Q: The target is a universal stress protein from Neptuniibacter, possibly one domain of it: MFKKVLVPIDLQDPAGAKRSLTTVAEYSSDDVELHLMSVLPGYQMPMVASYFPKEAVAKALSAMKQELKTLAGNILGDREFSVEVCEGKAHQAIVKHAGEIGADLIIIGAQKHGAVEKMMLGTVTAKVTERAKCSVLVLKS

The starting minibinder is: ELLKGLKANLKVSKDGKLRLTVSYKDKIALVFPGQDKVKKDKKEEVEEWAEKHTKLANEIFKN

Co-folded model of the target and the binder:
């Protein structure tokens, strides 16, 4: 069915990350390529970003990559996966990376705003579903 | 046979593309990429495309 799956992980939301990774394990067989990614937000802190030396950015990306590896390994066990950390606006980085790896599915979470808005998407998820060139599986819980 | 609680939503987005979202029990949704190859003014082609992809999502959700 799907052969190459991209799973963006928000390291600031470990509970959401666990839900996404558990769902991946349930909906994908072992022969599916799992590509995990996180995004370092360069845009949202422009004054802080201008003060970062290039070495500090590289260390932050490496630390995030290690954190993602550890989190995913704890949940996925023996399951093989790759990790990558991208810099920039989350929805742009996600769509770009999906294209670069040739992903045929992106798995991403939705945000709820009360019981009346059952399919309310967060801004990142809404923009990814609109701009992705592949299918997007949206998780609500 | 279609799963109970399966819902399909078909719309034309601002960029003119045909978009289908198939959800199951408000738990998960599969959003297909925007389709510009199906002619929007050809009702039968639109219905056939939507039906085919709804069945595909149904089979995915069964597993």
């Amino acid at each position: 069915m799907f052969k190459k799956v991209l799973v963006p992980i928000d390291l600031q939301d470990p509970a959401g990350a666990k839900r996404s990774l558990t769902t991946v394990a349930e909906y994908s067989s072992d022969d599916v390529e799992l590509h995990l990614m996180s995004v370092l937000p360069g845009y949202q802190m422009p004054m802080v970003a201008s003060y970062f030396p290039k070495e500090a950015v590289a260390k932050a990306l490496s630390a995030m990559k290690q954190e993602l590896k550890t989190l995913a390994g704890n949940i996925l066990g023996d399951r093989e996966f790759s990790v990558e950390v991208c810099e920039g606006k989350a929805h742009q980085a996600i769509v770009k990376h999906a294209g670069e790896i040739g992903a045929d599915l992106i798995i991403i979470g939705a945000q709820k705003h009360g019981a009346v808005e059952k399919m309310m998407l967060g801004t990142v998820t809404a923009k990814v579903t609109e701009r992705a060139k592949c299918s997007v599986l949206v998780l609500k819980s | 046979e279609l799963l109970k609680g399966l819902k399909a939503n078909l719309k034309v987005s601002k960029d003119g593309k045909l978009r289908l979202t198939v959800s199951y029990k408000d738990k998960i949704a599969l959003v297909f990429p925007g389709q510009d190859k199906v002619k929007k003014d050809k009702k039968e082609e639109v219905e056939e495309w939507a039906e085919k992809h709804t069945k595909l999502a149904n089979e995915i959700f069964k597993n």

A: All structures and effects on binding here are predictions drawn from modelled interfaces, not measurements.

Q: The binder's Lys27, on its third strand, shares a backbone hydrogen bond with the target's Lys140. What does K27F do?

A: The variant is expected to be a much weaker binder, with no reliable placement on the target. Phenylalanine could make the same backbone bond, so that contact does not explain the result.

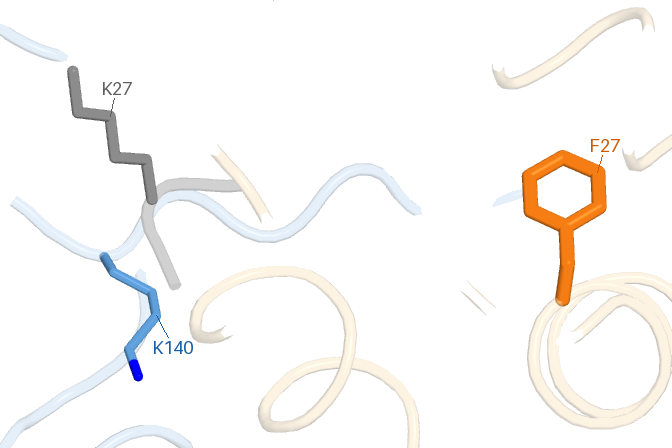
K27F overlaid on the earlier pose near Lys140, with the old side chain gray, the new one orange and target residues blue. In every panel, a dashed line is a polar contact in that particular model; a bond that most other predictions lack is treated as absent in the text.

Q: What about K27L with V31A? The binder's Val31 rests against the target's Thr129 and pairs with the backbone of Val136.

A: Again, a much weaker binder is expected, and no convincing pose emerges. Alanine offers Thr129 less surface, but either substitution could be responsible.

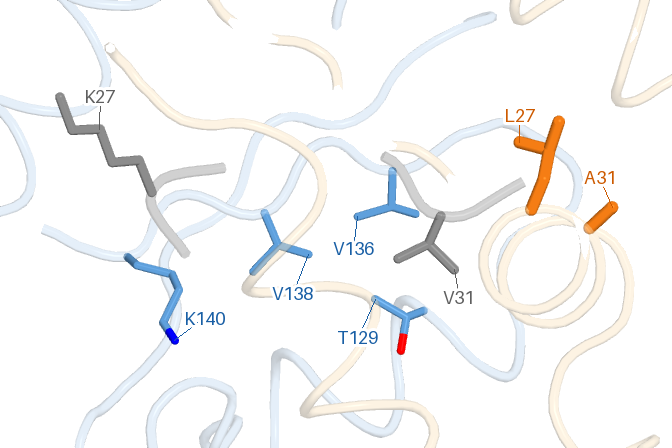
V31A and K27L overlaid on the earlier pose, with target Thr129, Val136, Val138 and Lys140.

Q: And K27W with D26K, where the binder's loop residue Asp26 only grazes the target's Lys140?

A: This pair is also expected to bind far more weakly, and its position is uncertain. A hydrophobic replacement for the binder's Lys27 is the common thread, though D26K may contribute.

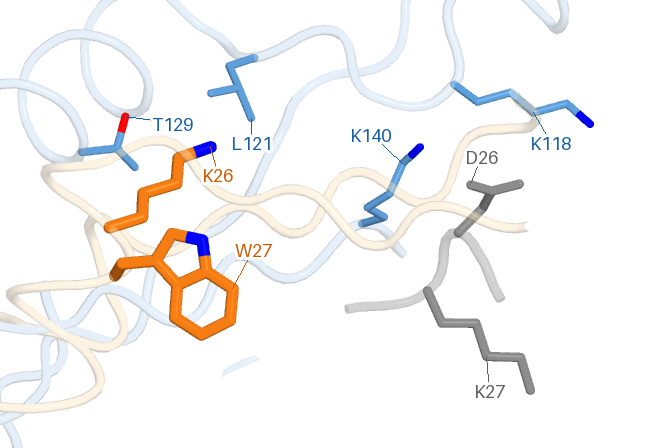
K27W and D26K overlaid on the earlier pose, with target Lys118, Leu121, Thr129 and Lys140.

Q: Next come D15S and I28Y. The binder's Asp15 has no lasting contact, while Ile28 lies against the target's Tyr27 and Leu139.

A: The result is expected to be a stronger binder and becomes the parent sequence. The pose shifts, with Tyr28 against the target's Leu139 and Ser15 still making no lasting contact. The ring may suit that hydrophobic surface, but the substitutions are not separated.

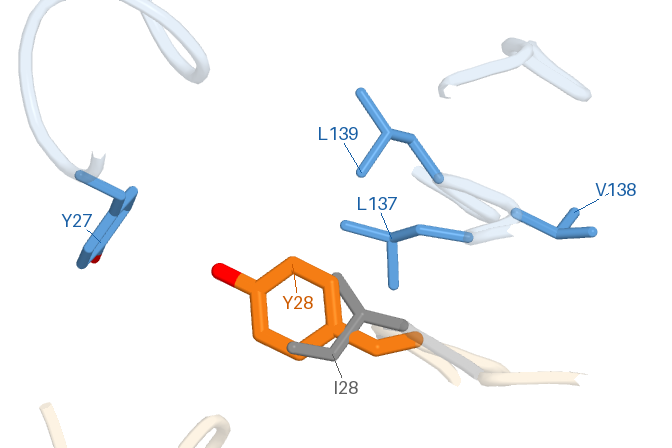
I28Y beside target Tyr27, Leu137, Val138 and Leu139.

Q: On the binder's helix, Ile60 touches the target's Met1 and Phe2. How does I60F fare?

A: It is expected to be a stronger binder, so it joins the parent sequence. Phe60 keeps those contacts and reaches the target's Tyr27 and Leu137, probably because a ring spans more of this hydrophobic patch. As the pose shifts, the binder's Tyr28, Leu56 and Phe61 settle against the target's Tyr27, Met1 and Leu137, respectively.

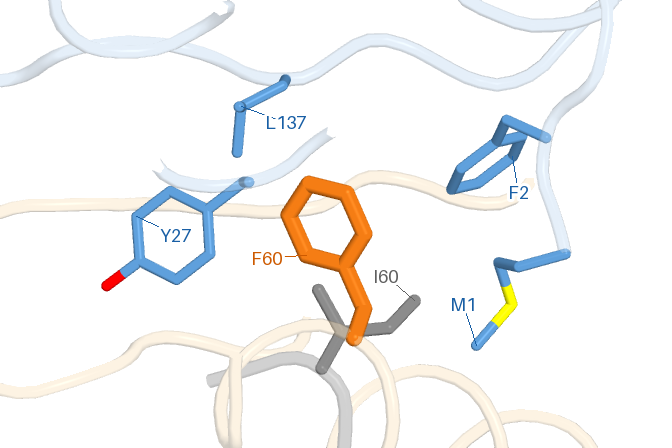
I60F among target Met1, Phe2, Tyr27 and Leu137.

Q: Suppose that Phe60 changes through F60L, together with R19Q. The binder's Arg19 forms a salt bridge with the target's Glu130.

A: A weaker binder is expected. Gln19 merely brushes the target's Thr129, and Leu60 keeps only Tyr27 from the patch. The binder's Pro33 gains contact with the target's Lys133 and Ser135, apparently without compensating. The lost ring is a plausible cause, though not an isolated one.

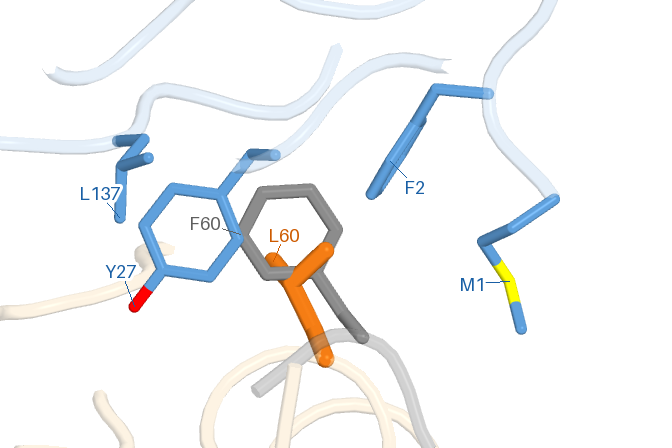
F60L with target Met1, Phe2, Tyr27 and Leu137.

Q: What if that salt-bridging arginine alone changes, as R19L?

A: Predicted binding is about the same, and the parent sequence stays. Leu19 hardly meets the target's Thr129 and Glu130, but the binder's Ser13, Ser15 and Lys17 now hydrogen-bond to Glu130, perhaps making up for the bridge. This points toward F60L as the main cost in the previous step.

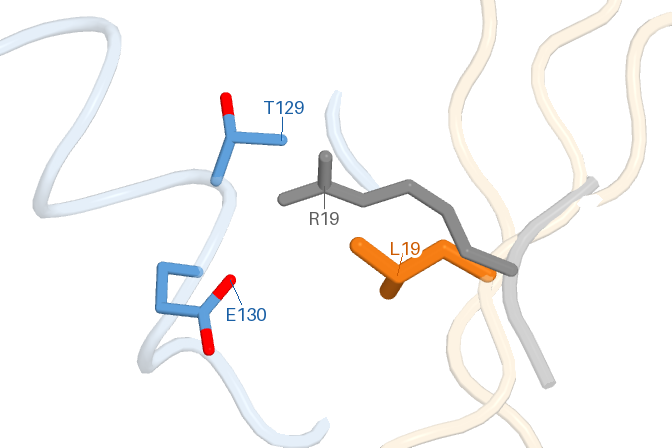
R19L near target Thr129 and Glu130.

Q: The binder's Leu30, on the third strand, nestles against the target's Phe2 and Leu137. What happens with L30A?

A: It is expected to be a far weaker binder. Ala30 bonds to the backbone of the target's Val138, while the binder's Tyr28 and Phe32 pair with Lys140 and Val136. The strand has slipped by a residue, and the binder's Arg19 loses its salt bridge. Leucine's fit probably holds the strand in register.

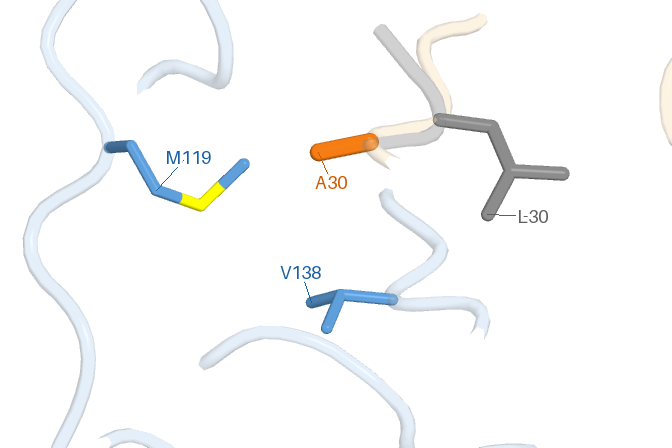
L30A near target Met119 and Val138, with the old binder overlaid on the new pose.

Q: How about L30Y at that site, with A29M? The binder's Ala29 pairs with the backbone of the target's Val138.

A: Here too, a much weaker binder is expected. The pose shifts: Met29 meets the target's Leu137, while Tyr30 takes over the Val138 bond and leans on Met119. The binder's Lys27 loses its backbone bond and Tyr28 its packing. Either larger side chain may disturb the register.

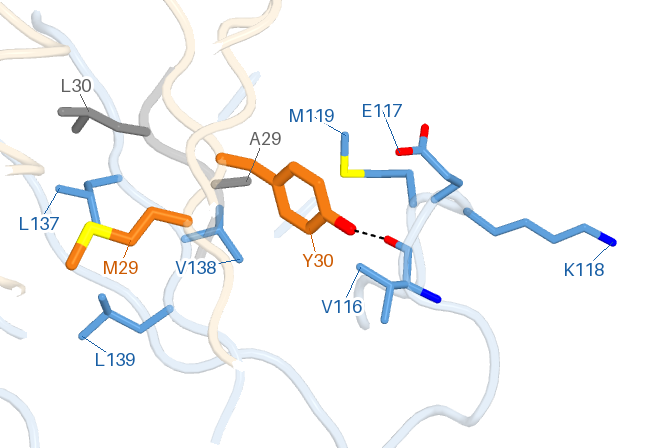
L30Y and A29M with target Met119, Leu137, Val138, Leu139 and nearby residues.

Q: On the binder's second strand, Lys17 sits near the target's like-charged Lys133, and Ser23 skims Lys140. What do K17E and S23H do?

A: The variant is expected to be an equally strong binder and is not kept. Glu17 has no persistent contact, His23 hydrogen-bonds to the target's Lys140, and the binder's Arg19 bonds to the Thr129 backbone. Such polar gains may count for little when water competes for them.

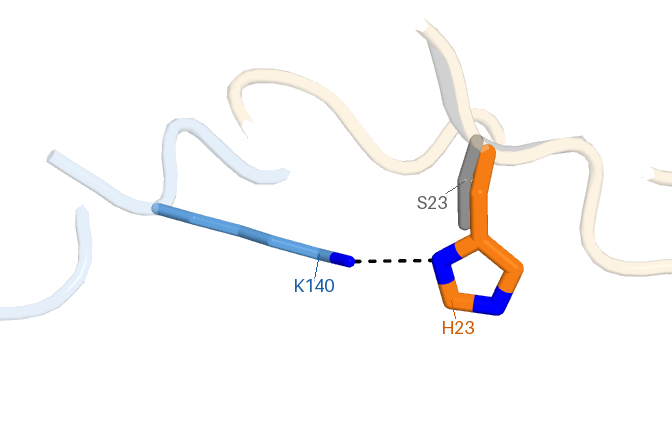
S23H beside target Lys140.

Q: The binder's Phe32 lightly touches the target's Phe2 and Ser135. What is the effect of F32Y?

A: Little change in binding is expected, so the parent sequence stands. Tyr32 makes the same light contacts, although the binder's Leu56 loses its hold on the target's Met1. The hydroxyl seems tolerated but finds no clear partner.

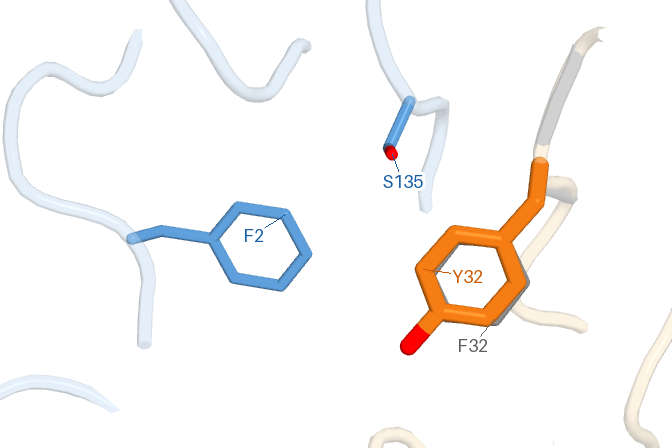
F32Y near target Phe2 and Ser135.

Q: And F32L at the same position?

A: That is expected to be a weaker binder. Leu32 only brushes the target's Ser135. So faint a lost contact explains little; the ring, which tyrosine retains, may support the binder's own fold.

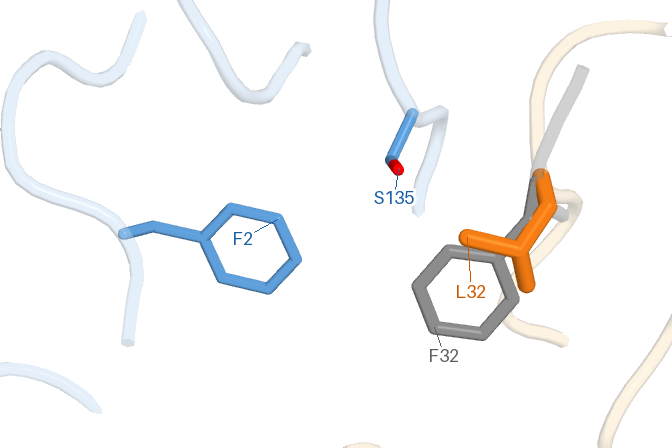
F32L near target Phe2 and Ser135.

Q: The binder's helical Glu59 scarcely reaches the target's Met1. What about E59R?

A: It is expected to be neither a stronger nor a weaker binder and is set aside. Arg59 is just as peripheral, which probably explains why reversing the charge matters little.

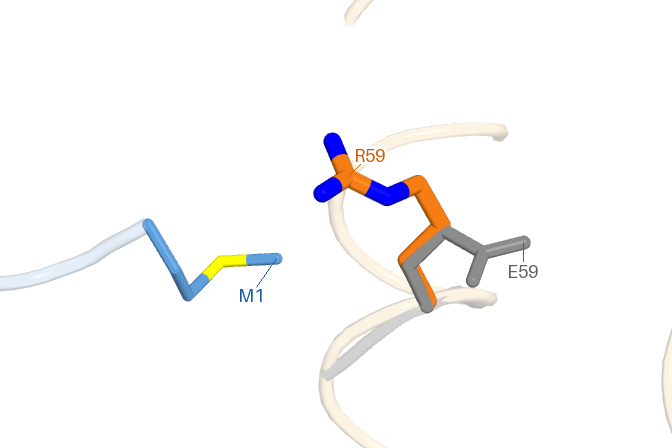
E59R near target Met1.

Q: Consider S13N with Y28E. The binder's Ser13 grazes the target's Glu130, and Tyr28 lies on Tyr27 and Leu139.

A: A weaker binder is expected, in a different pose. Asn13 has no lasting contact, while Glu28 forms a salt bridge and a backbone bond with the target's Lys140. A carboxylate likely suits the hydrophobic surface poorly, though the substitutions act together here.

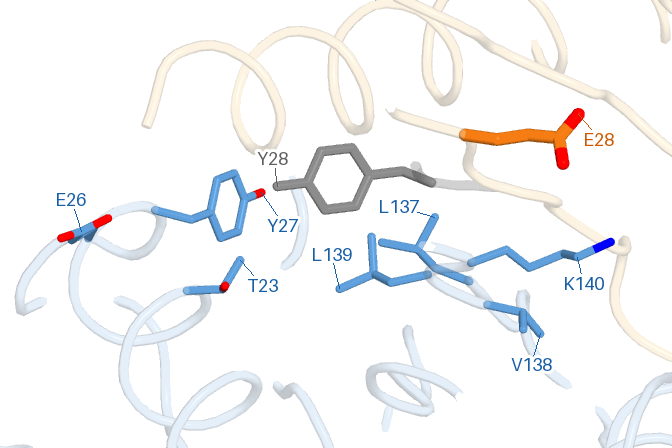
Y28E with target Tyr27, Leu139, Lys140 and nearby residues.

Q: What of K17R and L30M, replacing the binder's lysine near target Lys133 and its leucine against Phe2 and Leu137?

A: This variant is expected to be a weaker binder. In a different pose, Arg17 skims the target's Glu130, while Met30 meets Met119 and Leu121 and bonds to the Val138 backbone. K17R may contribute, but alanine and tyrosine at position 30 take up that same bond, suggesting that leucine's shape matters.

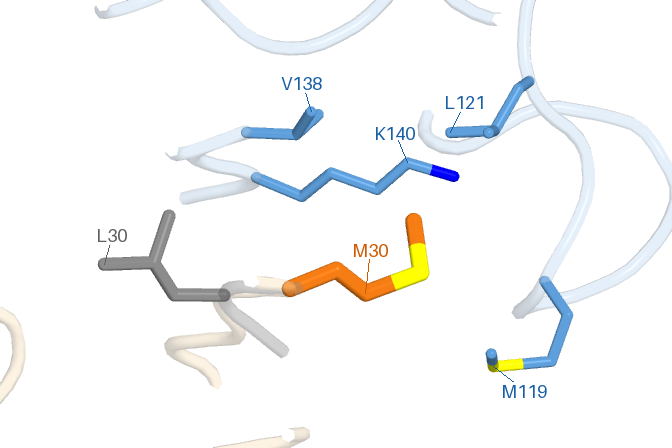
L30M with target Met119, Leu121, Val138 and Lys140, the old binder overlaid on the new pose.

Q: Now D26G and L56V. The binder's Asp26 grazes the target's Lys140, and Leu56 rests on Met1.

A: The pair is expected to give a stronger binder and enters the parent sequence. Gly26 and Val56 touch those same partners only faintly, so the contacts do not account for the gain. Glycine might ease the turn before the third strand, but neither substitution can be credited alone.

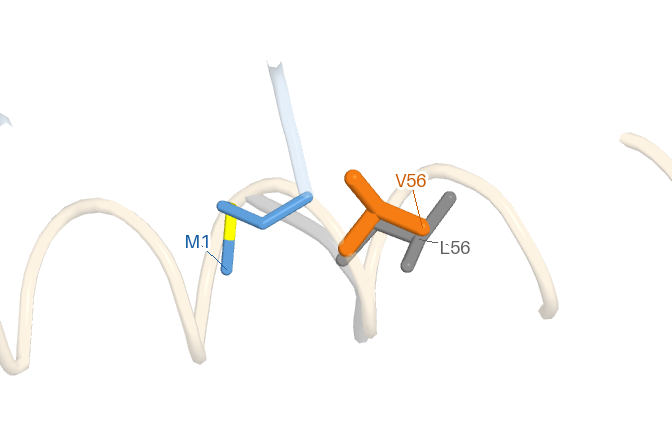
L56V beside target Met1.

Q: How do K27I and N63Y fare? The binder's Lys27 pairs with the target's Lys140, and Asn63 hydrogen-bonds to the backbone of Glu26.

A: A much weaker binder is expected. Ile27 keeps the backbone bond, and Tyr63 trades its hydrogen bond for contact with the target's Tyr27. That trade may cost something, but the result matches the other hydrophobic replacements at binder position 27.

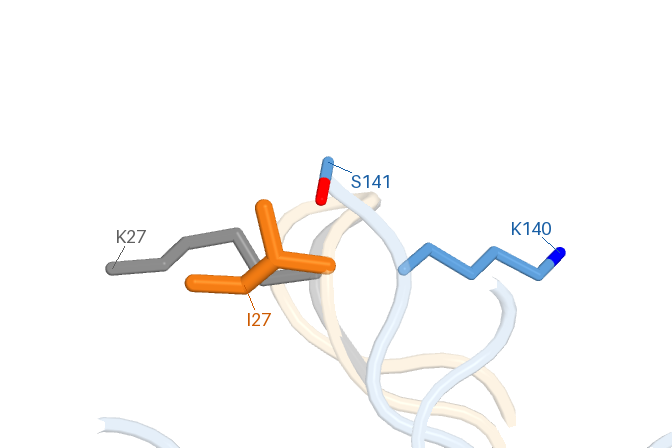
K27I beside target Lys140 and Ser141.

Q: And K27R at that backbone-paired site, with S13N? The binder's Ser13 has no lasting contact in this parent sequence.

A: It is expected to be a comparable binder and is not adopted. Asn13 likewise has no steady partner, and Arg27 keeps the Lys140 bond despite approaching the target's Arg19. A long, positively charged side chain seems to suit this position.

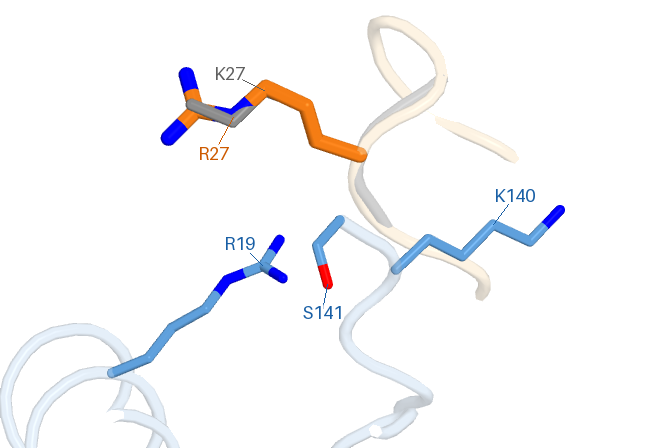
K27R with target Arg19, Lys140 and Ser141.

Q: Which design comes out best overall?

A: The one carrying D15S, D26G, I28Y, L56V and I60F, which is expected to be a much stronger binder than the start and has a confidently modelled interface: ELLKGLKANLKVSKSGKLRLTVSYKGKYALVFPGQDKVKKDKKEEVEEWAEKHTKVANEFFKN

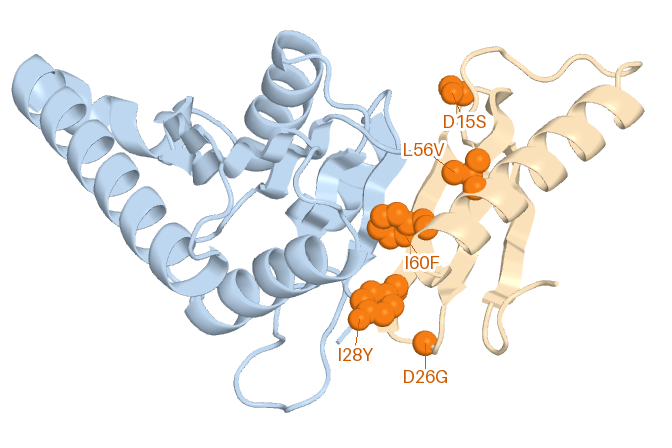
The final complex, with the target pale blue, the binder pale orange and side chains that differ from the start as orange spheres.

Q: What does this target want from a binder?

A: The predictions favor a strand held in register, with binder residues 27, 29 and 31 pairing with the backbone of the target's Lys140, Val138 and Val136. Hydrophobic side chains cover the adjoining surface. The binder's Tyr28 lies on the target's Tyr27 and Leu139, Leu30 on Phe2 and Leu137, and Phe60 across Met1, Phe2, Tyr27 and Leu137, with Phe61 alongside.

They also favor lysine or arginine at binder position 27, a ring at 32, and keeping Ala29 and Val31, although those last residues change only alongside others. Peripheral charges look more negotiable, including the binder's Arg19 bridge to the target's Glu130. The changes to avoid are hydrophobic residues at binder position 27, replacing Leu30, and probably an acid at 28 or a smaller side chain at 60.